The starting design is a nanobody that rests its three binding loops (CDR1, CDR2 and CDR3) against a largely helical face of its target, a LysR family transcriptional regulator from Streptomyces hygroscopicus.

Target sequence: MDPRLPRCFLAVTEELHIGRAATRLHMRQPPLSRAIRKLEADLGAPLFDRTAAGVTLTPAGALGRDRGRSELLEATPFS

Starting nanobody: QVQLVESGGGLVQPGRSLRLSCAASGYTFRIFYGAWYRQAPGKQRELVASIFLDFLTKYADSVKGRFTISRDNGKNTVYLQMNSLKPEDTAVYYCNVDGTDYWGQGTQVTVSS

The predicted pose of the binder on its target:
């Protein structure tokens, strides 16, 4: 499997759990977590809040989920 | 295979503008994350600007207010509009998309008084 940033980001927004997102992507958990943290660092803004109870979306993360889903539909995917 | 092609560089006088383009051929998905880096001779490559989808951007302090990053929703292209260019902006500019390990040859920008 070729994990790409769009797939990693959207999977975490859908699962709200790093371990479940990693399983869905057929990835180990540490590389997925690092990809998300690098994205947040490059942007200077958190997209997720991580707690002992799990993962929640920041306002920027929620907007990214909605815009990313919308743009995926606009990209005219096959099928 | 993904290939990144940077273009739009050139030799310009201070105060002028250039628009850089980055085409990601072989990339079949919409670009969620785009970034421009630059590297001057003898210096390390530095992040100049980044964009996430259409709403979240970050700029290096040295270019804030002068440079604008954008992406083309209909194509696999990222742009960097560079206004009010200064000699210190002289560098090779490289793009990166979605955090991939692919890098192009870059495009030279030279600002000379």
């Amino acid at each position: 499997m070729d994990p790409r940033l769009p797939r990693c980001f959207l999977a975490v927004t859908e699962e709200l759990h790093i371990g479940r997102a990693a399983t869905r992507l057929h990835m180990r958990q540490p590389p997925l977590s690092r990809a998300i943290r690098k994205l947040e660092a490059d942007l200077g803004a958190p997209l997720f809040d991580r707690t002992a109870a799990g993962v929640t979306l920041t306002p920027a993360g929620a907007l990214g989920r909605d815009r990313g889903r919308s743009e995926l539909l606009e990209a005219t995917p096959f099928s | 295979q993904v290939q990144l092609v940077e273009s739009g560089g050139g030799l310009v006088q201070p105060g002028r503008s250039l628009r850089l383009s980055c085409a990601a051929s072989g990339y079949t998905f919409r670009i969620f994350y785009g970034a421009w880096y630059r590297q001057a001779p003898g210096k390390q490559r530095e992040l100049v600007a980044s964009i996430f989808l259409d709403f979240l951007t970050k700029y290096a302090d040295s270019v804030k207010g002068r440079f604008t990053i954008s992406r083309d929703n209909g194509k696999n292209t990222v742009y960097l509009q560079m206004n009010s260019l200064k000699p210190e902006d002289t560098a090779v500019y490289y793009c990166n998309v979605d955090g991939t390990d692919y890098w192009g040859q870059g495009t030279q920008v030279t600002v000379s008084s």

Binder residues Phe32, Tyr33 and Phe52 cover a hydrophobic patch that includes target Pro6, Phe9, Leu39 and Leu43, while salt bridges reach target Arg67, Glu71 and Glu74. All structures and binding outcomes here are computer predictions, not measurements. Mutated residues always belong to the binder, and the residues they touch to the target.

Problem: In CDR1, Phe29 lies against Arg4, and Arg30 forms salt bridges with Glu71 and Glu74. Thr28 and Thr100 have no steady partners. Are Thr28Ser, Phe29Tyr, Arg30Ser and Thr100Asp together likely to strengthen binding?

Solution: Yes, likely, and this variant becomes the current lead. Tyr29 stays against Arg4, Ser30 rests on Glu71, and Asp100 pairs with Arg4. That new charge pair may offset those lost, though no single mutation can be credited.

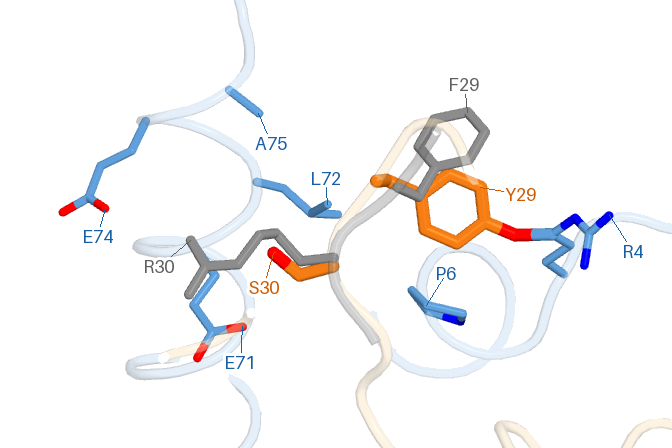
Arg30Ser and Phe29Tyr near target Arg4, Glu71 and Glu74, with old side chains gray, new ones orange and target residues blue. The close-ups each come from a single predicted structure, whose polar contacts are dashed; the text counts only contacts that most of the models share.

Problem: Ser30 touches Glu71, and Phe32 nestles among Pro6, Phe9, Leu10, Gly68 and Leu72. In CDR2, Asp54 pairs with Arg67, and Phe55 covers Ala60, Leu63 and Gly64. Evaluate Ser30Asn, Phe32Tyr, Asp54Gln and Phe55Trp: better binder, worse binder, or equivalent?

Solution: A far worse binder is predicted, with no reliable pose. Burying a hydroxyl among hydrophobic residues and removing a charge partner are plausible costs.

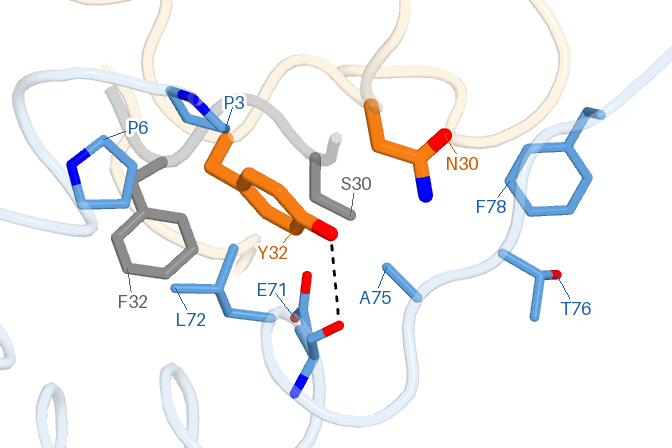
Phe32Tyr and Ser30Asn near target Pro6, Glu71 and Leu72.

Problem: Ser30 again starts beside Glu71, and Phe32 in its hydrophobic pocket. Does the Ser30Tyr, Phe32Ile variant hold the target more tightly?

Solution: Seemingly not; its predicted grip loosens greatly. Tyr30 meets Ala75, while Ile32 touches Leu5, Pro6 and Phe9 but misses Leu10, Gly68 and Leu72. A short, branched side chain probably cannot span the pocket as the ring does.

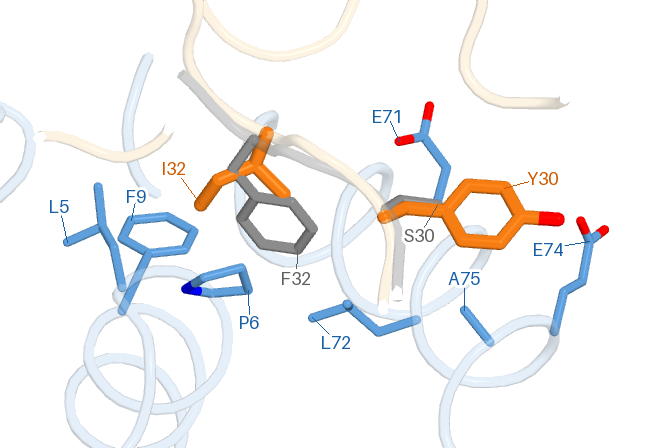
Phe32Ile and Ser30Tyr near target Leu5, Pro6, Phe9 and Ala75.

Problem: Phe52 in CDR2 sits among target Phe9, Leu39, Leu43 and Leu47, and Asp98 in CDR3 touches Leu5 and Pro6. If we make Phe52Tyr and Asp98Ser, do we lose affinity?

Solution: Yes, predicted affinity falls steeply, and the binder cannot be placed with confidence. The oily surroundings of position 52 may offer a hydroxyl no partner.

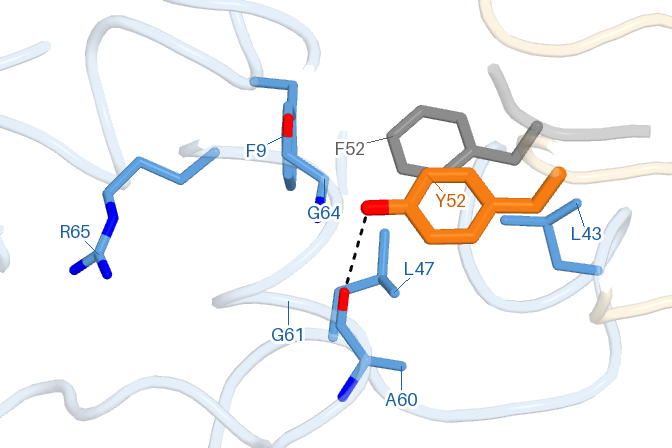
Phe52Tyr near target Phe9, Leu43 and Leu47.

Problem: Tyr29 leans on Arg4, and Phe32 reaches from Pro6 across to Leu72. Does the Tyr29Phe, Phe32Leu variant represent an improvement in binding?

Solution: No, a large predicted regression. Phe29 moves to Leu72 and Leu32 keeps only Pro6, although binder Tyr37 gains a hydrogen bond to target Lys38. An underfilled pocket is the likely problem.

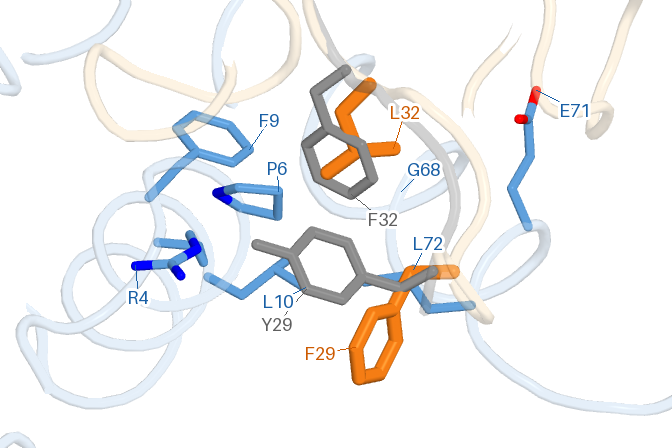
Phe32Leu and Tyr29Phe near target Arg4, Pro6 and Leu72.

Problem: Tyr29 touches Arg4, Phe32 and Phe52 share the patch around Phe9, and Lys58 lies along Leu43 and Gly44. Tyr29Gly, Phe32Leu, Phe52Leu and Lys58Arg: keep or toss, binding-wise?

Solution: Toss; modelled binding worsens sharply, and no dependable pose emerges. Removing three aromatic rings probably strips away too much hydrophobic surface.

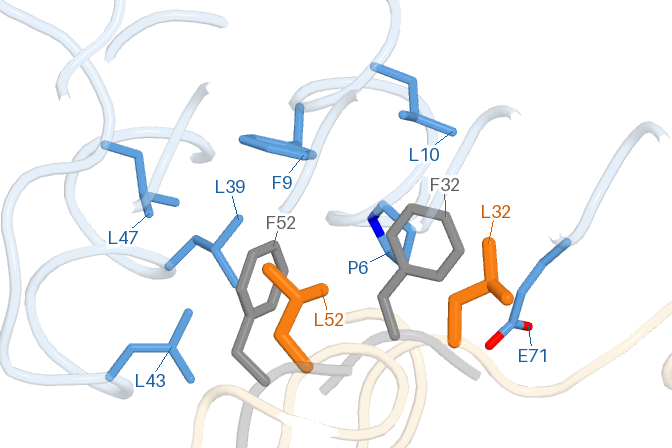
Phe32Leu and Phe52Leu near target Pro6, Phe9, Leu39 and Leu43.

Problem: Tyr27 in CDR1 rests on Arg4, while Gly99 in CDR3 just grazes Lys38. Are Tyr27Leu and Gly99Gln likely to strengthen binding?

Solution: Yes, likely, and both enter the current lead. Leu27 only brushes Arg4, but Gln99 lies against Leu5, Lys38 and Leu39 and hydrogen bonds to Asp42. Glutamine seems to fill space that glycine leaves empty, with an amide suited to the patch's polar edge.

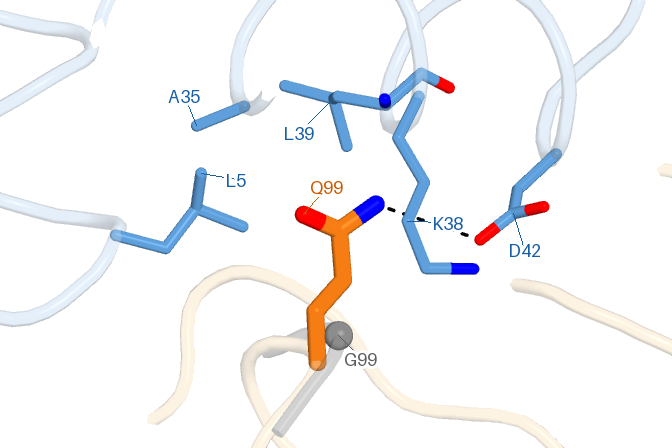
Gly99Gln near target Leu5, Lys38, Leu39 and Asp42.

Problem: Ser30 now makes only glancing contacts. Leu56 touches Leu43 and Ala45, Lys58 touches Leu43 and Gly44, and Asp100 pairs with Arg4. Evaluate Ser30Asn, Leu56Val, Lys58Ser and Asp100Gln: better, worse, or equivalent?

Solution: Much worse, by prediction. Val56 and Ser58 retain only Leu43, binder Phe32 leaves Phe9, and binder positions 98 and 100 lose their salt bridges to Arg4. The shorter side chains may cover the target loop at Gly44 and Ala45 too poorly.

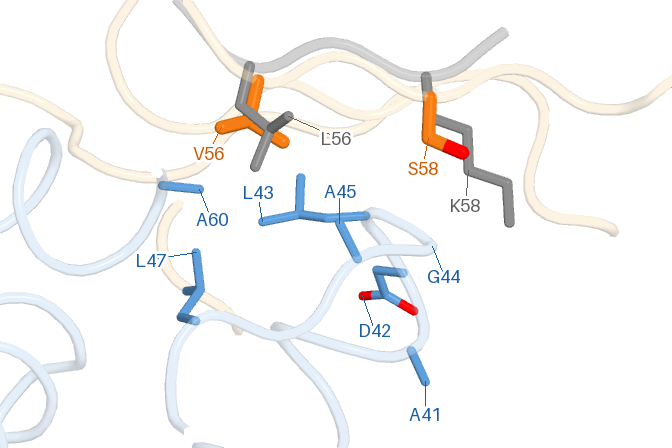
Lys58Ser and Leu56Val near target Leu43, Gly44 and Ala45.

Problem: Phe52 occupies its leucine-lined pocket, and Leu56 covers Leu43 and Ala45. Does the Phe52Gln, Leu56Asn variant hold on more tightly?

Solution: Seemingly not; the computed grip is far looser and the pose uncertain. Amides would presumably give up water here without finding replacement hydrogen bonds.

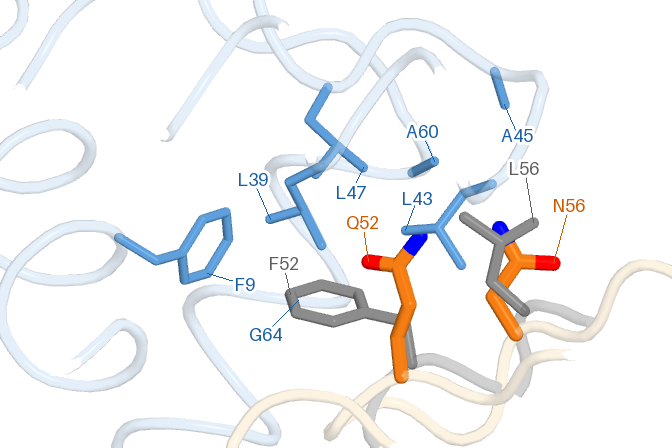
Phe52Gln and Leu56Asn laid onto the current lead's pose, near target Phe9, Leu43 and Ala45.

Problem: Tyr29 now touches Arg7 and Leu72, and Gln99 lies by Leu5, Lys38 and Leu39 while bonding to Asp42. If we make Tyr29Thr and Gln99Asp, do we lose affinity?

Solution: Yes, expected affinity falls. Thr29 keeps only Leu72, and Asp99 trades glutamine's contacts for a salt bridge with Arg4, while binder Asp54 and Asp100 lose their bridges. A short acid probably makes a poor neighbor for target Asp42.

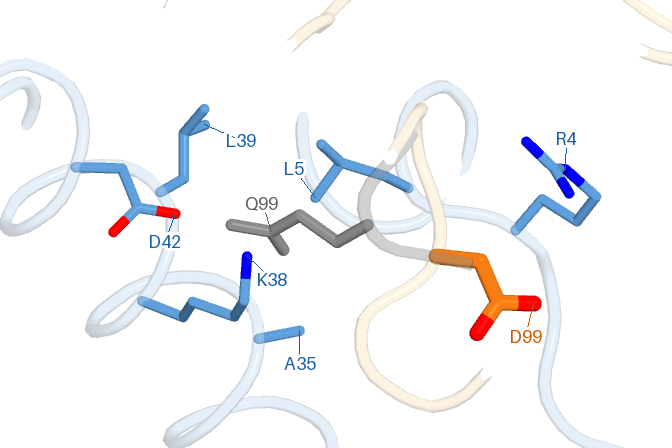
Gln99Asp near target Arg4, Lys38 and Asp42.

Problem: Ser28 skims Thr76, and Leu56 rests on Leu43 and Ala45. Does the Ser28Phe, Leu56His variant improve binding?

Solution: No, the prediction is a severe regression with no trustworthy pose. Polar histidine may suit leucine's site badly, though the added bulk at position 28 could also matter.

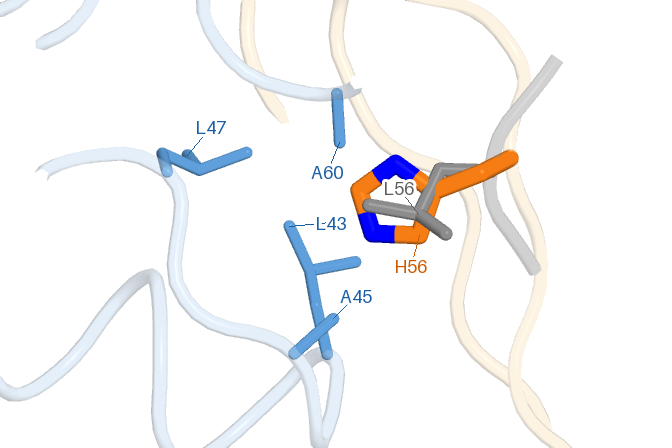
Leu56His laid onto the current lead's pose, near target Leu43 and Ala45.

Problem: Ser28 and Ile51 scarcely reach Thr76 and Leu43, respectively. Tyr29 touches Arg7 and Leu72, and Asp98 pairs with Arg4 beside Leu5 and Pro6. Ser28Leu, Tyr29Val, Ile51Trp and Asp98Asn: keep or toss?

Solution: Either; predicted binding is about the same, so the current lead stays. Leu28 and Trp51 hardly engage, Val29 touches Pro6 and Leu72, and Asn98 keeps Pro6. These positions appear fairly tolerant, perhaps because they flank the main patch.

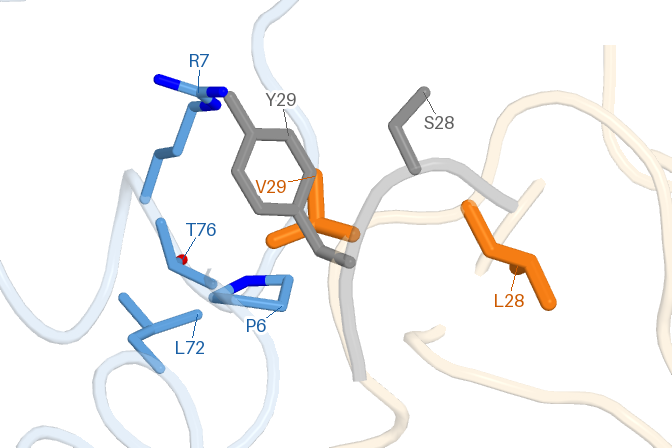
Tyr29Val and Ser28Leu near target Pro6, Arg7, Leu72 and Thr76.

Problem: Ile51 grazes Leu43, and Phe55 lies over Ala60, Leu63 and Gly64. Are Ile51Leu and Phe55Ser likely to strengthen binding?

Solution: No, they are predicted to weaken it. Leu51 remains marginal, while Ser55 touches Leu63 and hydrogen bonds to the Ala60 backbone. That bond apparently cannot replace a broad ring lying on the helix.

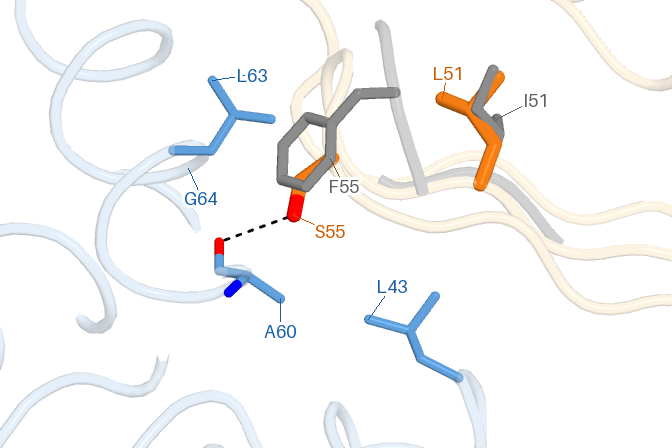
Phe55Ser and Ile51Leu near target Leu43, Ala60, Leu63 and Gly64.

Problem: Phe52 contacts target Phe9, Leu39, Leu43 and Leu47, and Asp98 contacts Arg4, Leu5 and Pro6. Evaluate Phe52Trp with Asp98Thr: better, worse, or equivalent?

Solution: Far worse, as modelled. Trp52 keeps those partners and adds Leu5, but Thr98 shifts to Met1, the Arg4 salt bridges vanish, and binder Phe32 loses Phe9. The larger ring may crowd its neighbor out of the shared patch.

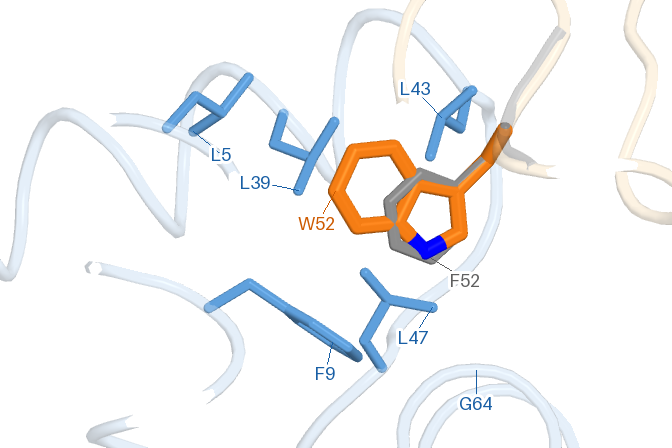
Phe52Trp near target Leu5, Phe9, Leu39 and Leu43.

Problem: Leu53 in CDR2 lies on Gly64, Arg67 and Gly68, and Asp100 pairs with Arg4. Does the Leu53Phe, Asp100Ser variant hold the target more tightly?

Solution: Seemingly yes; its predicted grip tightens, making it the current lead. Phe53 keeps leucine's partners and reaches Glu71, while Ser100 only brushes Pro3. Glycines leave a flat stretch of helix that probably welcomes a ring, perhaps enough to outweigh the lost Arg4 salt bridges.

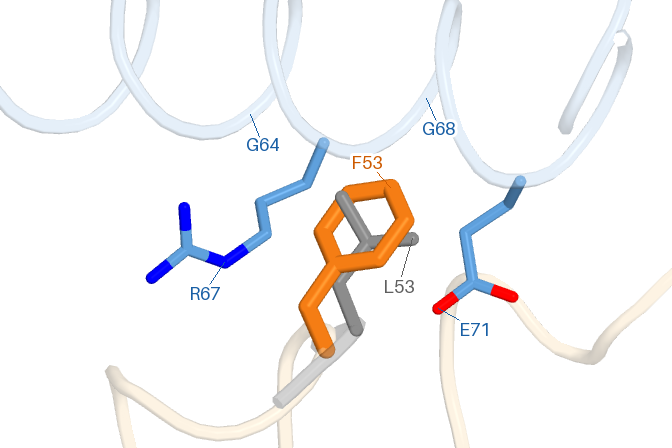
Leu53Phe near target Gly64, Arg67, Gly68 and Glu71.

Problem: Phe32 touches Pro6, Phe9, Leu10 and Gly68, and Leu56 touches Leu43 and Ala45. If we make Phe32Leu and Leu56Met, do we lose affinity?

Solution: Yes, computed affinity falls. Met56 adds target Leu47, and Leu32 gains Leu39 but gives up Leu10 and Gly68. Once again, leucine seems unable to bridge the helices as phenylalanine does.

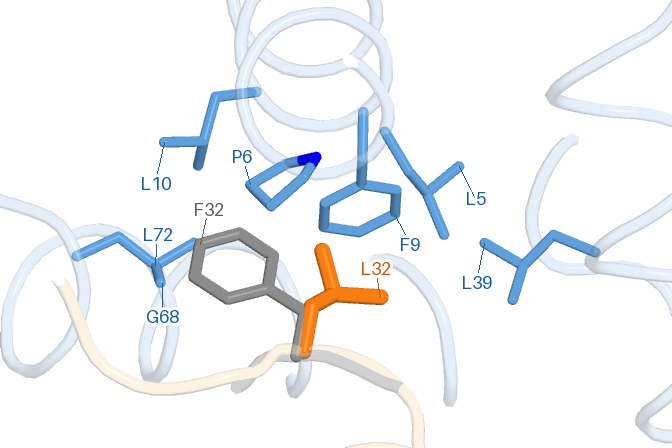
Phe32Leu near target Pro6, Phe9, Leu10, Leu39 and Gly68.

Problem: Tyr33 in CDR1 sits against Leu5, Leu39 and Leu43 and hydrogen bonds to Asp42, while Asp54 pairs with Arg67. Does the Tyr33Trp, Asp54Tyr variant represent an improvement?

Solution: No, a large predicted regression, in a different pose. Trp33 now meets Arg67 and bonds to Glu71, while Tyr54 bonds to Asp42. The original polar pairs may help set the binder's orientation.

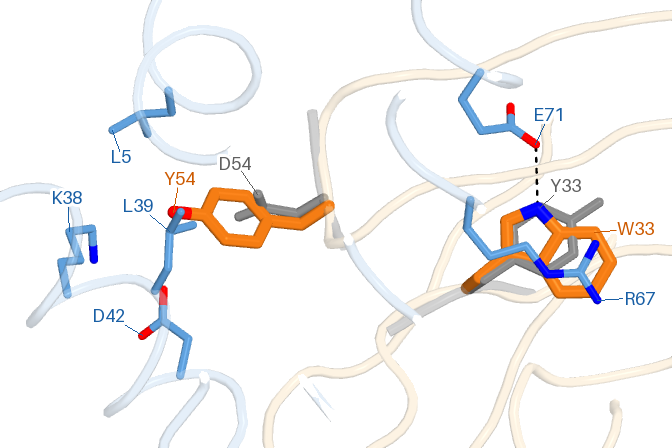
Tyr33Trp and Asp54Tyr near target Asp42, Arg67 and Glu71, with the old binder laid onto the new pose.

The best design is the Leu53Phe, Asp100Ser variant, which also carries Tyr27Leu, Thr28Ser, Phe29Tyr, Arg30Ser and Gly99Gln. It is predicted to bind far better than the start, with a confidently modelled interface.

Final nanobody: QVQLVESGGGLVQPGRSLRLSCAASGLSYSIFYGAWYRQAPGKQRELVASIFFDFLTKYADSVKGRFTISRDNGKNTVYLQMNSLKPEDTAVYYCNVDQSDYWGQGTQVTVSS

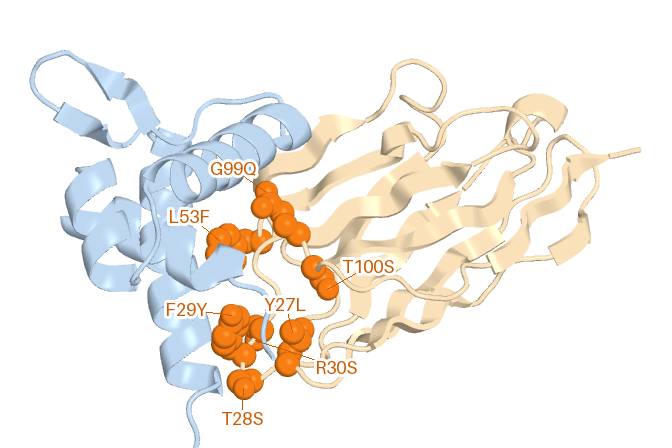
The final complex, with the target pale blue, the binder pale orange and side chains that differ from the start as orange spheres.

Because every variant combines mutations, lessons about single positions are inferences. The predictions favor phenylalanine at binder positions 32 and 52 to fill the hydrophobic patch, flat rings at 53 and 55 along the helix bearing target Gly64, and leucine at 56 over target Leu43 and Ala45. Around this core, they favor binder Tyr33 bonding to target Asp42, binder Asp54 facing target Arg67, and a long, neutral glutamine at binder position 99. Binder positions 28, 29 and 51 look more forgiving, and salt bridges to target Arg4 appear dispensable. The changes to avoid are smaller or more polar side chains at 32, 52, 55 and 56, tryptophan at 33 or 52, and an acid at 99.